# Ranking nanobody mutants against NosL

The target is the copper chaperone NosL from *Planococcus*: MKKWILIAITVMILSGCGETDFTPRAIEAETDICAVCNMSITHEEYAAQLIEEDGDHLVFDDLGCLIEHINEMDQAELGAAFIKDAQTNEWLNIERAAYVYAPGEWTPMSYHVLAFENTDAAQQWLDGGQQGELLALDDLYGFDWGNHH

The starting binder is this nanobody, numbered sequentially: QVQLVESGGGLVQPGGSLRLSCAASGFTFRLFYMNWVRQPPGKGLEWVSDIYGFGGEETYADSVEGRFTIIRDNDKKMVYLQMTSLKTEDTAVYYCARGGFRDSSGGYLEGLDYEGQGTQVTVSS

Here is the predicted structure of the unmutated complex.
Amino acid sequence: MKKWILIAITVMILSGCGETDFTPRAIEAETDICAVCNMSITHEEYAAQLIEEDGDHLVFDDLGCLIEHINEMDQAELGAAFIKDAQTNEWLNIERAAYVYAPGEWTPMSYHVLAFENTDAAQQWLDGGQQGELLALDDLYGFDWGNHH
Amino acid sequence: QVQLVESGGGLVQPGGSLRLSCAASGFTFRLFYMNWVRQPPGKGLEWVSDIYGFGGEETYADSVEGRFTIIRDNDKKMVYLQMTSLKTEDTAVYYCARGGFRDSSGGYLEGLDYEGQGTQVTVSS
Repeated sequence: MKKWILIAITVMILSGCGETDFTPRAIEAETDICAVCNMSITHEEYAAQLIEEDGDHLVFDDLGCLIEHINEMDQAELGAAFIKDAQTNEWLNIERAAYVYAPGEWTPMSYHVLAFENTDAAQQWLDGGQQGELLALDDLYGFDWGNHH
Repeated sequence: QVQLVESGGGLVQPGGSLRLSCAASGFTFRLFYMNWVRQPPGKGLEWVSDIYGFGGEETYADSVEGRFTIIRDNDKKMVYLQMTSLKTEDTAVYYCARGGFRDSSGGYLEGLDYEGQGTQVTVSS
């Protein structure tokens, strides 16, 4: 009797999906260190993070530190970046979020920029009597964030 | 200085296909949201599609979803619009636009930079 060895050949079917999946992680308050200022993150409700194309994670005290890092890095290495929603505390992809410069609002590094789920949410926040102005994402890259480290 | 140069428009029959191109220069291309918008004859601008700078996500107006595909090449600083199953209502001048943000209904918002001459697409039998 011939014994047949079943070799399970796993045929990898390549899906035509070109989407990159970059999942943001939770911030570990008091343990995580801001990549720009080298200080513990104490106000996770303002935190930001960046995932490089190779999957490495960097975390930041706020949006200003994140954008400062983006401006100085090799942008070819940028995979995804995220910021906390000022109202819901959920992670927002920075390319989808809307922004408000609100000089009367406190932020950890005094950059005074808040992020919102979309432009309607940002406008609604402003219509509630807040002082500030809408910013597009491209306005952030040229914004004067200063040097805090 | 930001420059956006559109090309690839032309006359095509209904059901036909075209591929539009946009050459970009004068900014850090990978960081910026890129859009296609169009202006039908005698009408205002309407948003067609956008694509994220580094995330690569694409969104489309309802009127073109399933027919049009936006493509970006960050190395060449190019944006493309692959159009298929063209209809007479797709007749417009098409513009490449940088930046901006959309409202929650999927329309375009203020802050779009569209400085090119556009490219004419005419769908006619």

All structures and effects on binding described here are inferred by computation, not observed in experiments.

## 1. Positions 52 and 54

In the starting design, the first reference, binder Tyr52 rests against target Glu95 and Arg96. Binder Phe54 contacts target Leu78, Ala80, Ile94 and Glu95, with a backbone hydrogen bond to Glu95. What follows from mutating tyrosine 52 to glutamate and phenylalanine 54 to glycine?

The mutant ranks lower and has no reliable binding pose. Losing two rings and placing a negative charge near target Glu95 could both contribute.

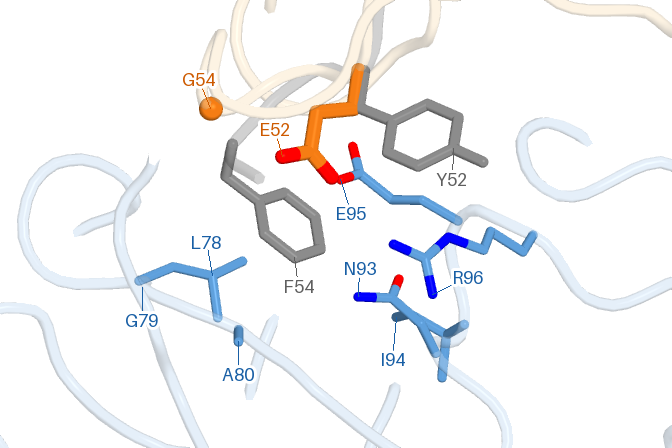
Glu52 and Gly54 are laid onto the reference pose near target Leu78, Glu95 and Arg96, with old side chains gray, new ones orange and target residues blue. Only one of the repeated predictions is pictured each time, with dashes for its possible hydrogen bonds; the description keeps to bonds found in a majority of the models.

## 2. Positions 33 and 52

Binder Tyr33 only grazes target Glu95, while binder Tyr52 lies against it and Arg96. How does the design fare with tyrosine 33 to asparagine and tyrosine 52 to histidine?

The pair is expected to hurt, and the pose is uncertain. The smaller histidine may cover this patch less well, though its effect is not isolated.

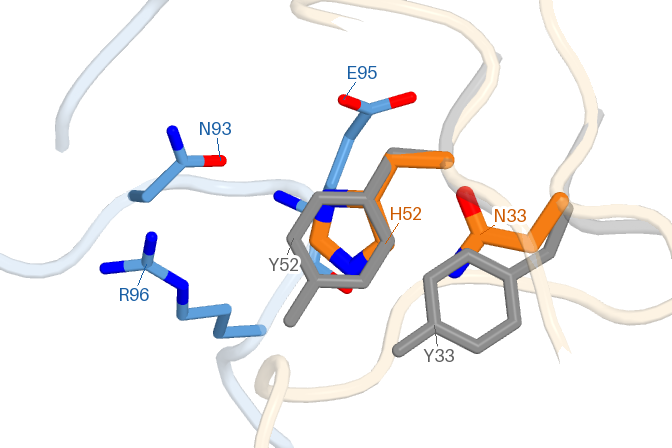
Asn33 and His52 are overlaid on the reference pose beside target Asn93, Glu95 and Arg96.

## 3. Positions 53 and 99

The backbone of binder Gly53 hydrogen-bonds to target Glu95, and binder Gly99 brushes target Asp138. What happens on changing glycine 53 to asparagine and glycine 99 to arginine?

These mutations are predicted to destabilize the complex, and no dependable pose emerges. Glycine suits tight spaces and unusual backbone angles, so either added side chain could distort its loop.

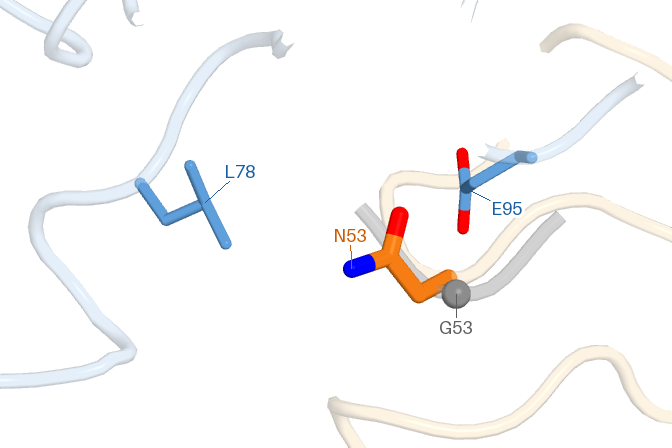
Asn53 is placed on the reference pose near target Leu78 and Glu95.

## 4. Positions 31 and 52

Binder Leu31 nestles among target Ile70, Gln75 and Tyr141, its backbone hydrogen-bonded to Tyr141. Binder Tyr52 covers target Glu95 and Arg96. What is the effect of leucine 31 to alanine with tyrosine 52 to alanine?

The design ranks lower, with its placement unresolved. Alanine's methyl group is probably too short to replace the packing of the larger side chains.

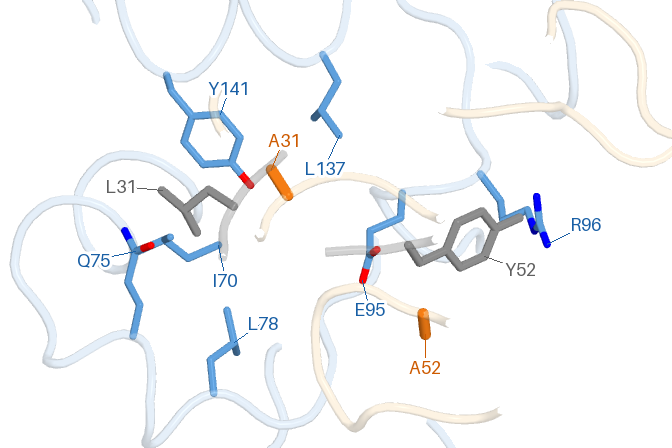
Ala31 and Ala52 appear with target Ile70, Gln75, Glu95, Arg96 and Tyr141.

## 5. Positions 31 and 101

Binder Leu31 touches target Ile70, Gln75 and Tyr141, and binder Phe101 leans on target Thr119 and Ala136. Where do leucine 31 to methionine and phenylalanine 101 to serine leave the design?

It ranks lower than the reference. Flexible methionine may fit less snugly than leucine, but without a trustworthy pose, the contacts cannot show which mutation is responsible.

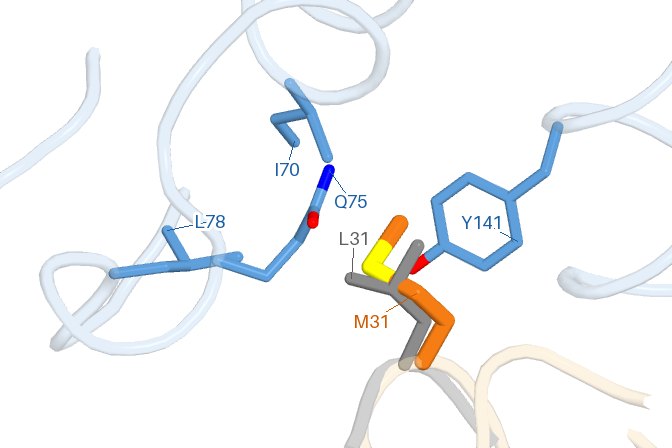
Met31 is superimposed on the reference pose among target Ile70, Gln75, Leu78 and Tyr141.

## 6. Positions 54 and 99

Binder Phe54 occupies the patch around target Leu78, Ala80 and Ile94, whereas binder Gly99 hardly reaches target Asp138. What comes of phenylalanine 54 to arginine and glycine 99 to tyrosine?

Together they are expected to hurt, and the model settles on no clear pose. Burying arginine's charge on a largely nonpolar patch is probably costly, and tyrosine may crowd its own loop.

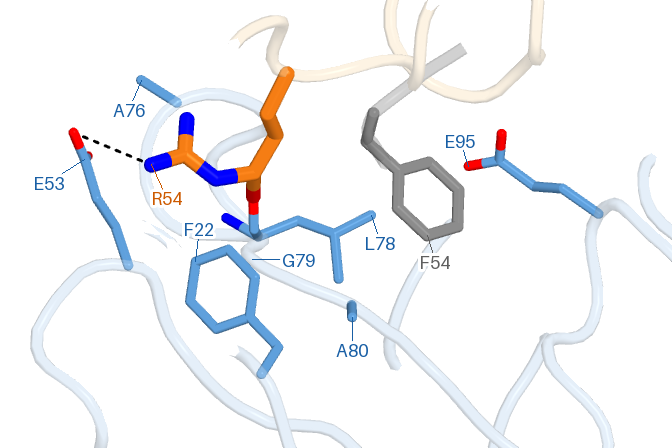
Arg54 is shown with target Glu53, Leu78, Ala80 and Glu95.

## 7. Positions 54 and 99

Starting from those same contacts, how does the binder respond to phenylalanine 54 to threonine and glycine 99 to lysine?

This mutant ranks lower too, and cannot be placed reliably. Threonine offers much less nonpolar surface than phenylalanine, and any attraction between the lysine and target Asp138 seems insufficient to compensate.

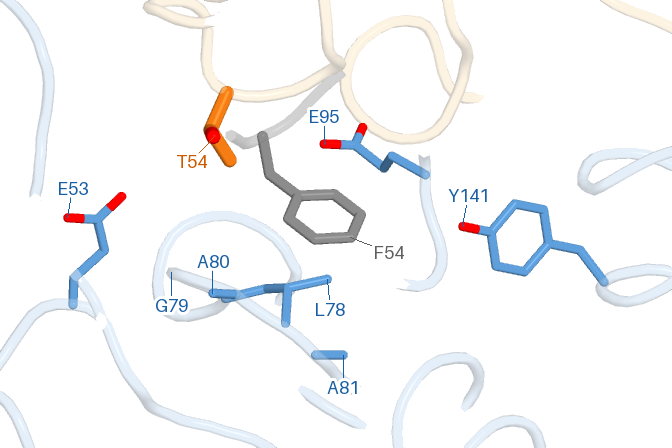
Thr54 is laid onto the reference pose near target Leu78, Gly79, Ala80 and Glu95.

## 8. Positions 53 and 54

Binder Gly53 and Phe54 both make backbone hydrogen bonds to target Glu95, and the ring meets target Leu78 and Ala80. What results from glycine 53 to arginine and phenylalanine 54 to leucine?

The combination is predicted to destabilize the complex, leaving the pose in doubt. Leucine stays hydrophobic, so the cause may be its different shape, the arginine's bulk, or both.

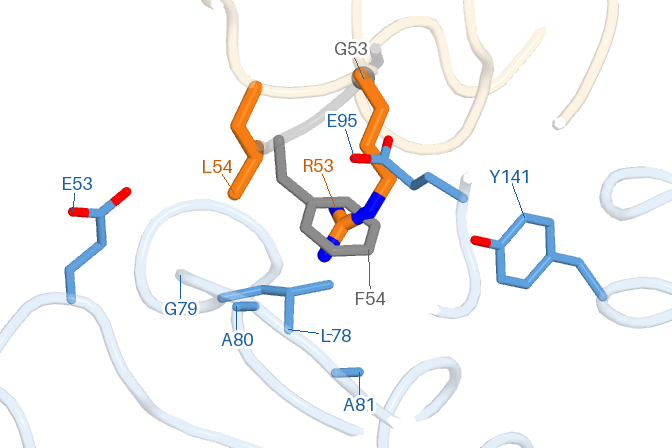
Arg53 and Leu54 are overlaid on the reference pose by target Leu78, Ala80 and Glu95.

## 9. Positions 31 and 32

Binder Leu31 meets target Ile70, Gln75 and Tyr141, and binder Phe32 sits against target Asp138 and Tyr141. How do leucine 31 to tyrosine and phenylalanine 32 to histidine affect the ranking?

The mutant ranks lower and lacks a well-defined pose. Tyrosine may be too large for leucine's space, while histidine supplies a smaller, more polar ring than phenylalanine.

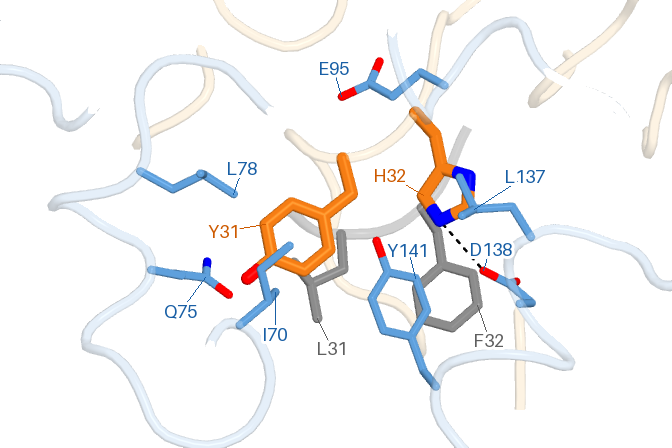
Tyr31 and His32 are drawn with target Ile70, Gln75, Asp138 and Tyr141.

## 10. Positions 53 and 102

Backbone hydrogen bonds link binder Gly53 to target Glu95 and binder Arg102 to target Thr119. What do glycine 53 to threonine and arginine 102 to asparagine do?

They are expected to hurt, and the new contacts are uncertain. Backbone bonds can survive a side-chain change in principle, but branched threonine may resist the loop shape that glycine allows.

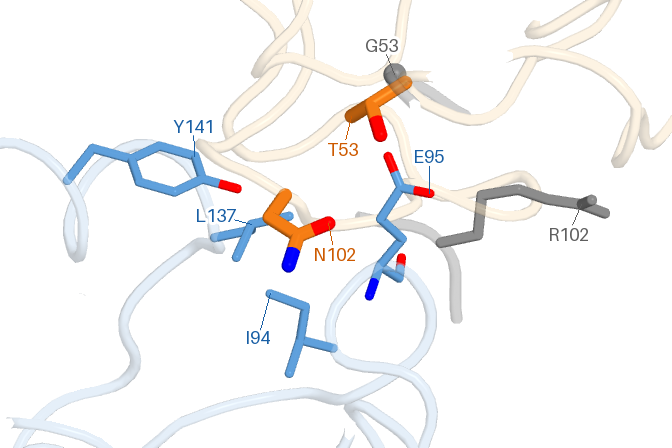
Thr53 and Asn102 are set on the reference pose with target Ile94, Glu95, Leu137 and Tyr141.

## 11. Positions 52 and 54

Binder Tyr52 contacts target Glu95 and Arg96, and binder Phe54 reaches target Leu78, Ala80, Ile94 and Glu95. How does tyrosine 52 to histidine fare alongside phenylalanine 54 to tyrosine?

The mutant ranks lower, with no convincing pose, although both positions stay aromatic. The added hydroxyl may be hard to bury, but His52, shared with mutant 2, could equally be responsible.

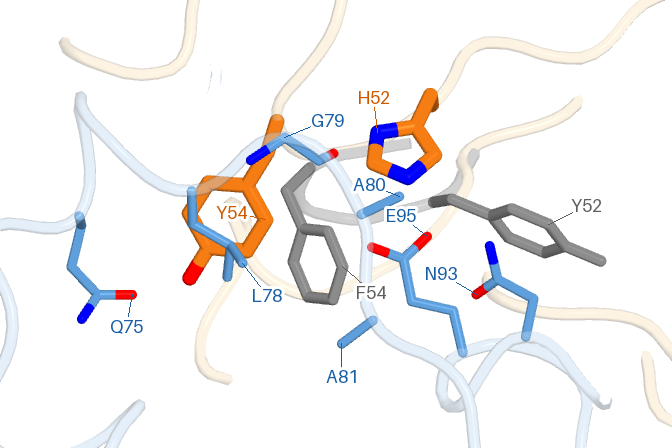
His52 and Tyr54 appear beside target Leu78, Ala80, Asn93 and Glu95.

## 12. Positions 33 and 101

Binder Tyr33 lightly touches target Glu95, and binder Phe101 rests on target Thr119 and Ala136. What follows from tyrosine 33 to asparagine and phenylalanine 101 to threonine?

This mutant ranks higher and becomes the reference. Binder Asn33 makes a backbone hydrogen bond to target Glu95, while Thr101 only skims the target.

The pose shifts: binder Phe32 gains target Leu137, binder Asp50 forms a salt bridge with target Arg96, and binder Gly55 hydrogen-bonds backbone to backbone with target Gly79. These gains may outweigh the losses, which include binder Arg30's salt bridge to target Glu53.

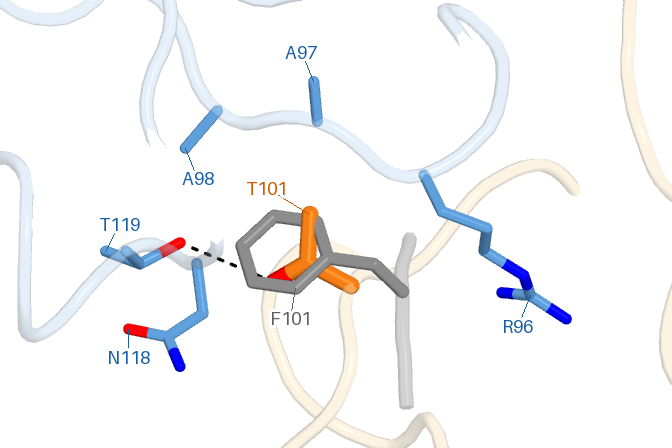
Thr101 is shown near target Arg96, Asn118 and Thr119, with the old binder laid onto the new pose.

## 13. Positions 52 and 104

Binder Tyr52 still covers target Glu95 and Arg96, while binder Ser104 now has no steady partner. What happens with tyrosine 52 to leucine and serine 104 to tyrosine?

The pair is predicted to stabilize the complex, and both mutations are carried forward. Leu52 keeps the same target partners, so a ring appears unnecessary there. Tyr104 lies against target Leu134 and hydrogen-bonds to the backbone of target Leu135, plausibly extending the interface.

As the pose adjusts, binder Glu57 gains a salt bridge with target Arg96, and the backbones of binder Gly100 and target Asp138 form a hydrogen bond.

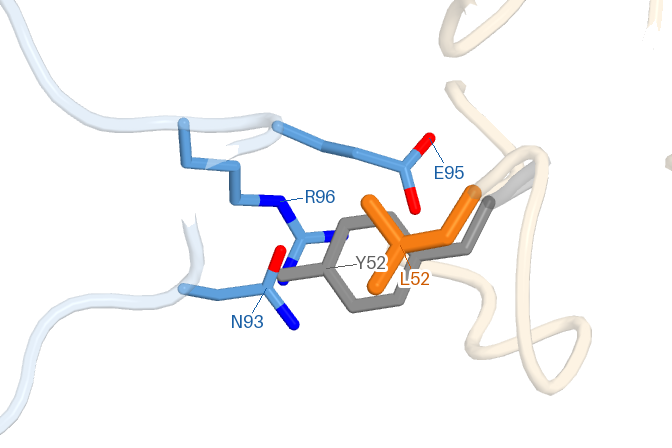
Leu52 is drawn with target Asn93, Glu95 and Arg96.

## 14. Positions 55 and 59

Binder Gly55 hydrogen-bonds to the backbone of target Gly79, and binder Thr59 just reaches target Arg96. What is the effect of glycine 55 to tyrosine and threonine 59 to tryptophan?

They are expected to hurt, so the reference stands. Tyr55 contacts target Phe22 and Ala80 and makes a backbone hydrogen bond to target Glu95, while Trp59 lies on target Arg96. However, the pose moves, the Gly79 bond disappears, and binder Phe32 leaves target Leu137 and Tyr141. The added packing seems not to repay those losses.

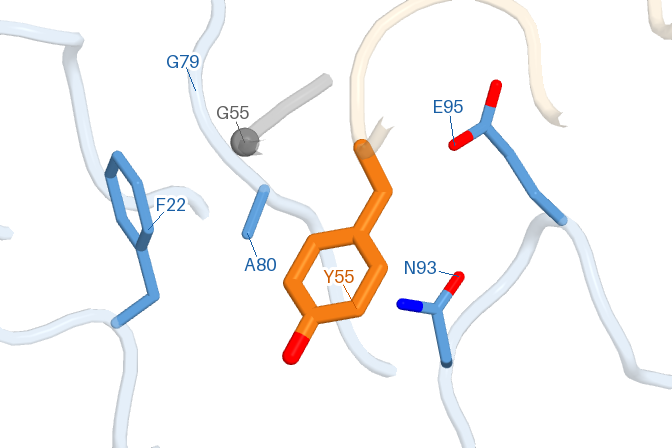
Tyr55 appears among target Phe22, Gly79, Ala80 and Glu95.

## 15. Positions 52 and 53

Binder Leu52 sits on target Glu95 and Arg96, next to binder Gly53's backbone bond to Glu95. Where do leucine 52 to isoleucine and glycine 53 to arginine place the design?

It ranks far lower, with no credible pose. Every mutant replacing Gly53 so far ranks lower, suggesting little tolerance for a side chain there. Each carries a second mutation, however, and isoleucine's branching near the backbone may also matter.

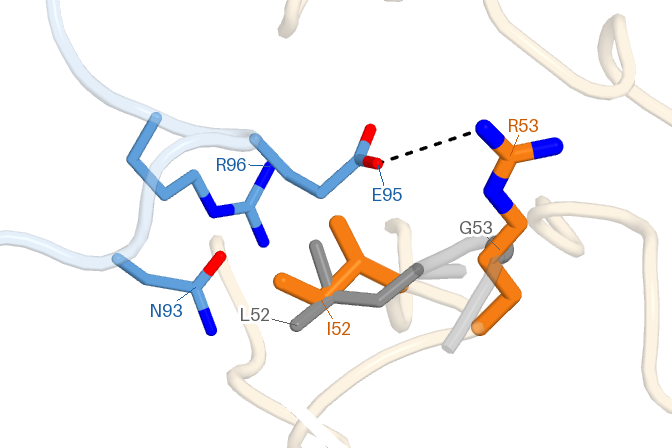
Ile52 and Arg53 are shown by target Asn93, Glu95 and Arg96.

## 16. Positions 54 and 104

Binder Phe54 contacts target Leu78, Gly79 and Glu95, and binder Tyr104 engages target Leu134 and Leu135. What comes of phenylalanine 54 to serine and tyrosine 104 to tryptophan?

These mutations are predicted to destabilize the complex greatly, and the binder's position becomes uncertain. Loss of the phenylalanine's packing would fit the other mutants at position 54, though the bulkier tryptophan may share the blame.

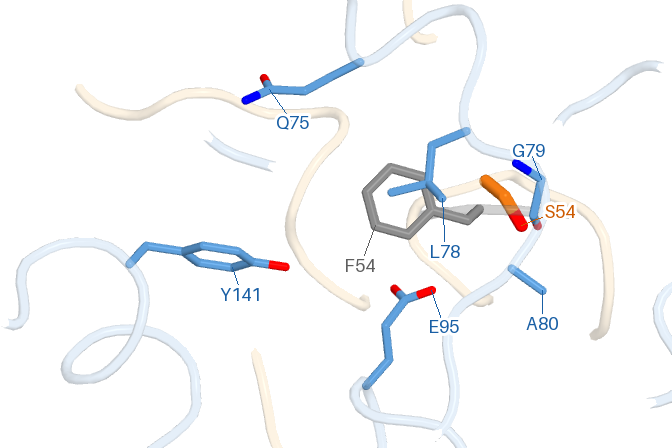
Ser54 is overlaid on the reference pose near target Leu78, Gly79, Ala80 and Glu95.

## 17. Positions 100 and 102

Binder Gly100 shares a backbone hydrogen bond with target Asp138, and binder Arg102 forms salt bridges with target Glu133 and Asp139. How do glycine 100 to lysine and arginine 102 to lysine fare?

The mutant ranks lower. In a shifted pose, Lys100 merely brushes target Ala136 and Asp138. Lys102 contacts target Ala136 and makes a backbone hydrogen bond to target Thr119, but keeps neither salt bridge. Geometry appears to matter more than extra positive charge along this acidic stretch.

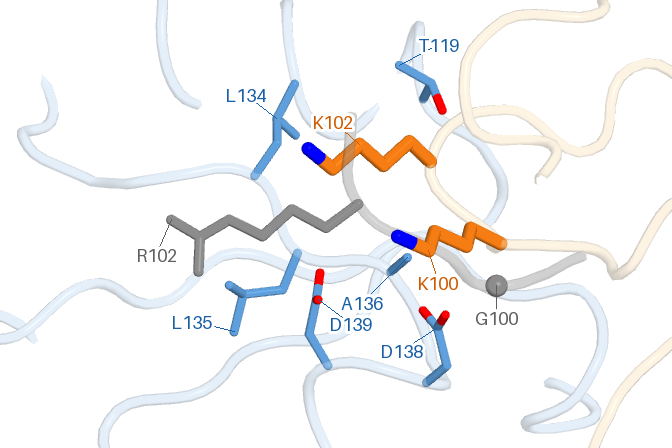
Lys100 and Lys102 appear near target Thr119, Ala136, Asp138 and Asp139, with the old binder laid onto the new pose.

## 18. Positions 30 and 33

Binder Arg30 rests against target Gln75 and Ala76, and binder Asn33 has a backbone hydrogen bond to target Glu95. What results from arginine 30 to tyrosine and asparagine 33 to tyrosine?

The pair is expected to help, and this mutant becomes the reference. Tyr30 lies against target Gln75 and Leu78, while the restored Tyr33 keeps the bond to target Glu95 and adds packing there. Binder Leu52 gains target Asn93 and binder Phe54 gains target Ala80 and Ala81, although binder Leu31 loses target Gln75. Fuller packing is the likely benefit, with neither mutation credited alone.

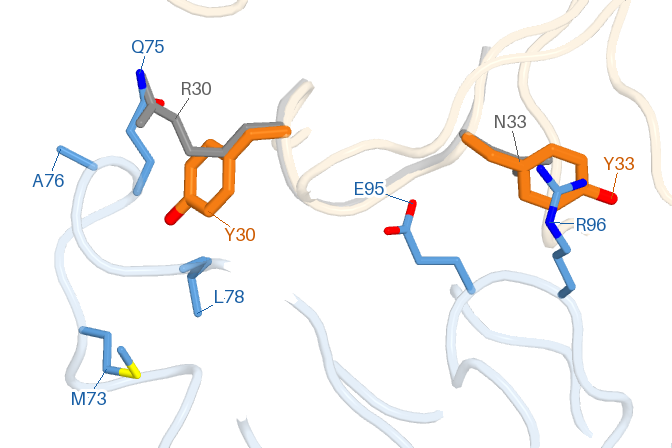
Tyr30 and Tyr33 are drawn with target Gln75, Ala76, Leu78 and Glu95.

## What the predictions favor against NosL

Mutant 18 is the best design and ranks far higher than the start. It carries arginine 30 to tyrosine, tyrosine 52 to leucine, phenylalanine 101 to threonine and serine 104 to tyrosine.

Its sequence is: QVQLVESGGGLVQPGGSLRLSCAASGFTFYLFYMNWVRQPPGKGLEWVSDILGFGGEETYADSVEGRFTIIRDNDKKMVYLQMTSLKTEDTAVYYCARGGTRDYSGGYLEGLDYEGQGTQVTVSS

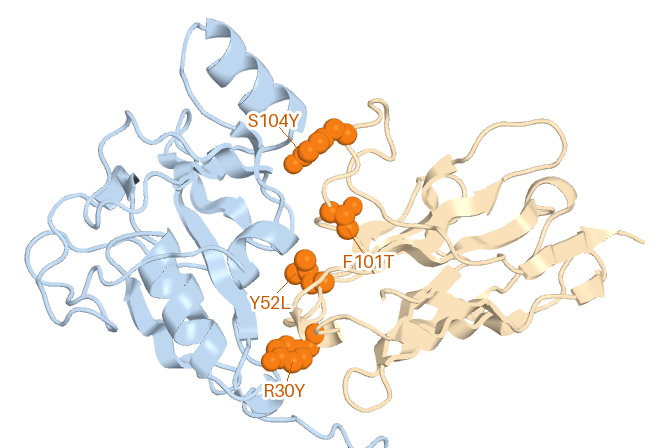
The whole complex shows the target in pale blue and the binder in pale orange, with side chains that differ from the start as orange spheres.

The predictions favor a compact binder loop against target Leu78 to Ala81 and Glu95, with leucine at 52, phenylalanine at 54, and glycines at 53 and 55 making backbone hydrogen bonds. Nearby, aromatic or hydrophobic side chains at binder positions 30 to 33 cover target Gln75, Leu78, Glu95, Leu137 and Tyr141.

They also favor well-placed charges: binder Asp50 and Glu57 pair with target Arg96, and binder Arg98 and Arg102 with target Asp138 and Asp139. The preferred binder has glycine at 100 for backbone bonding, threonine at 101, and a tyrosine at 104 that reaches target Thr119 and Leu134.

The predictions argue against replacing binder Leu31 or Phe54, adding bulk at binder Gly53, Gly55, Gly99 or Gly100, and adding positive charge simply because acids are nearby. Since all mutations come in pairs, each single-position preference remains an inference.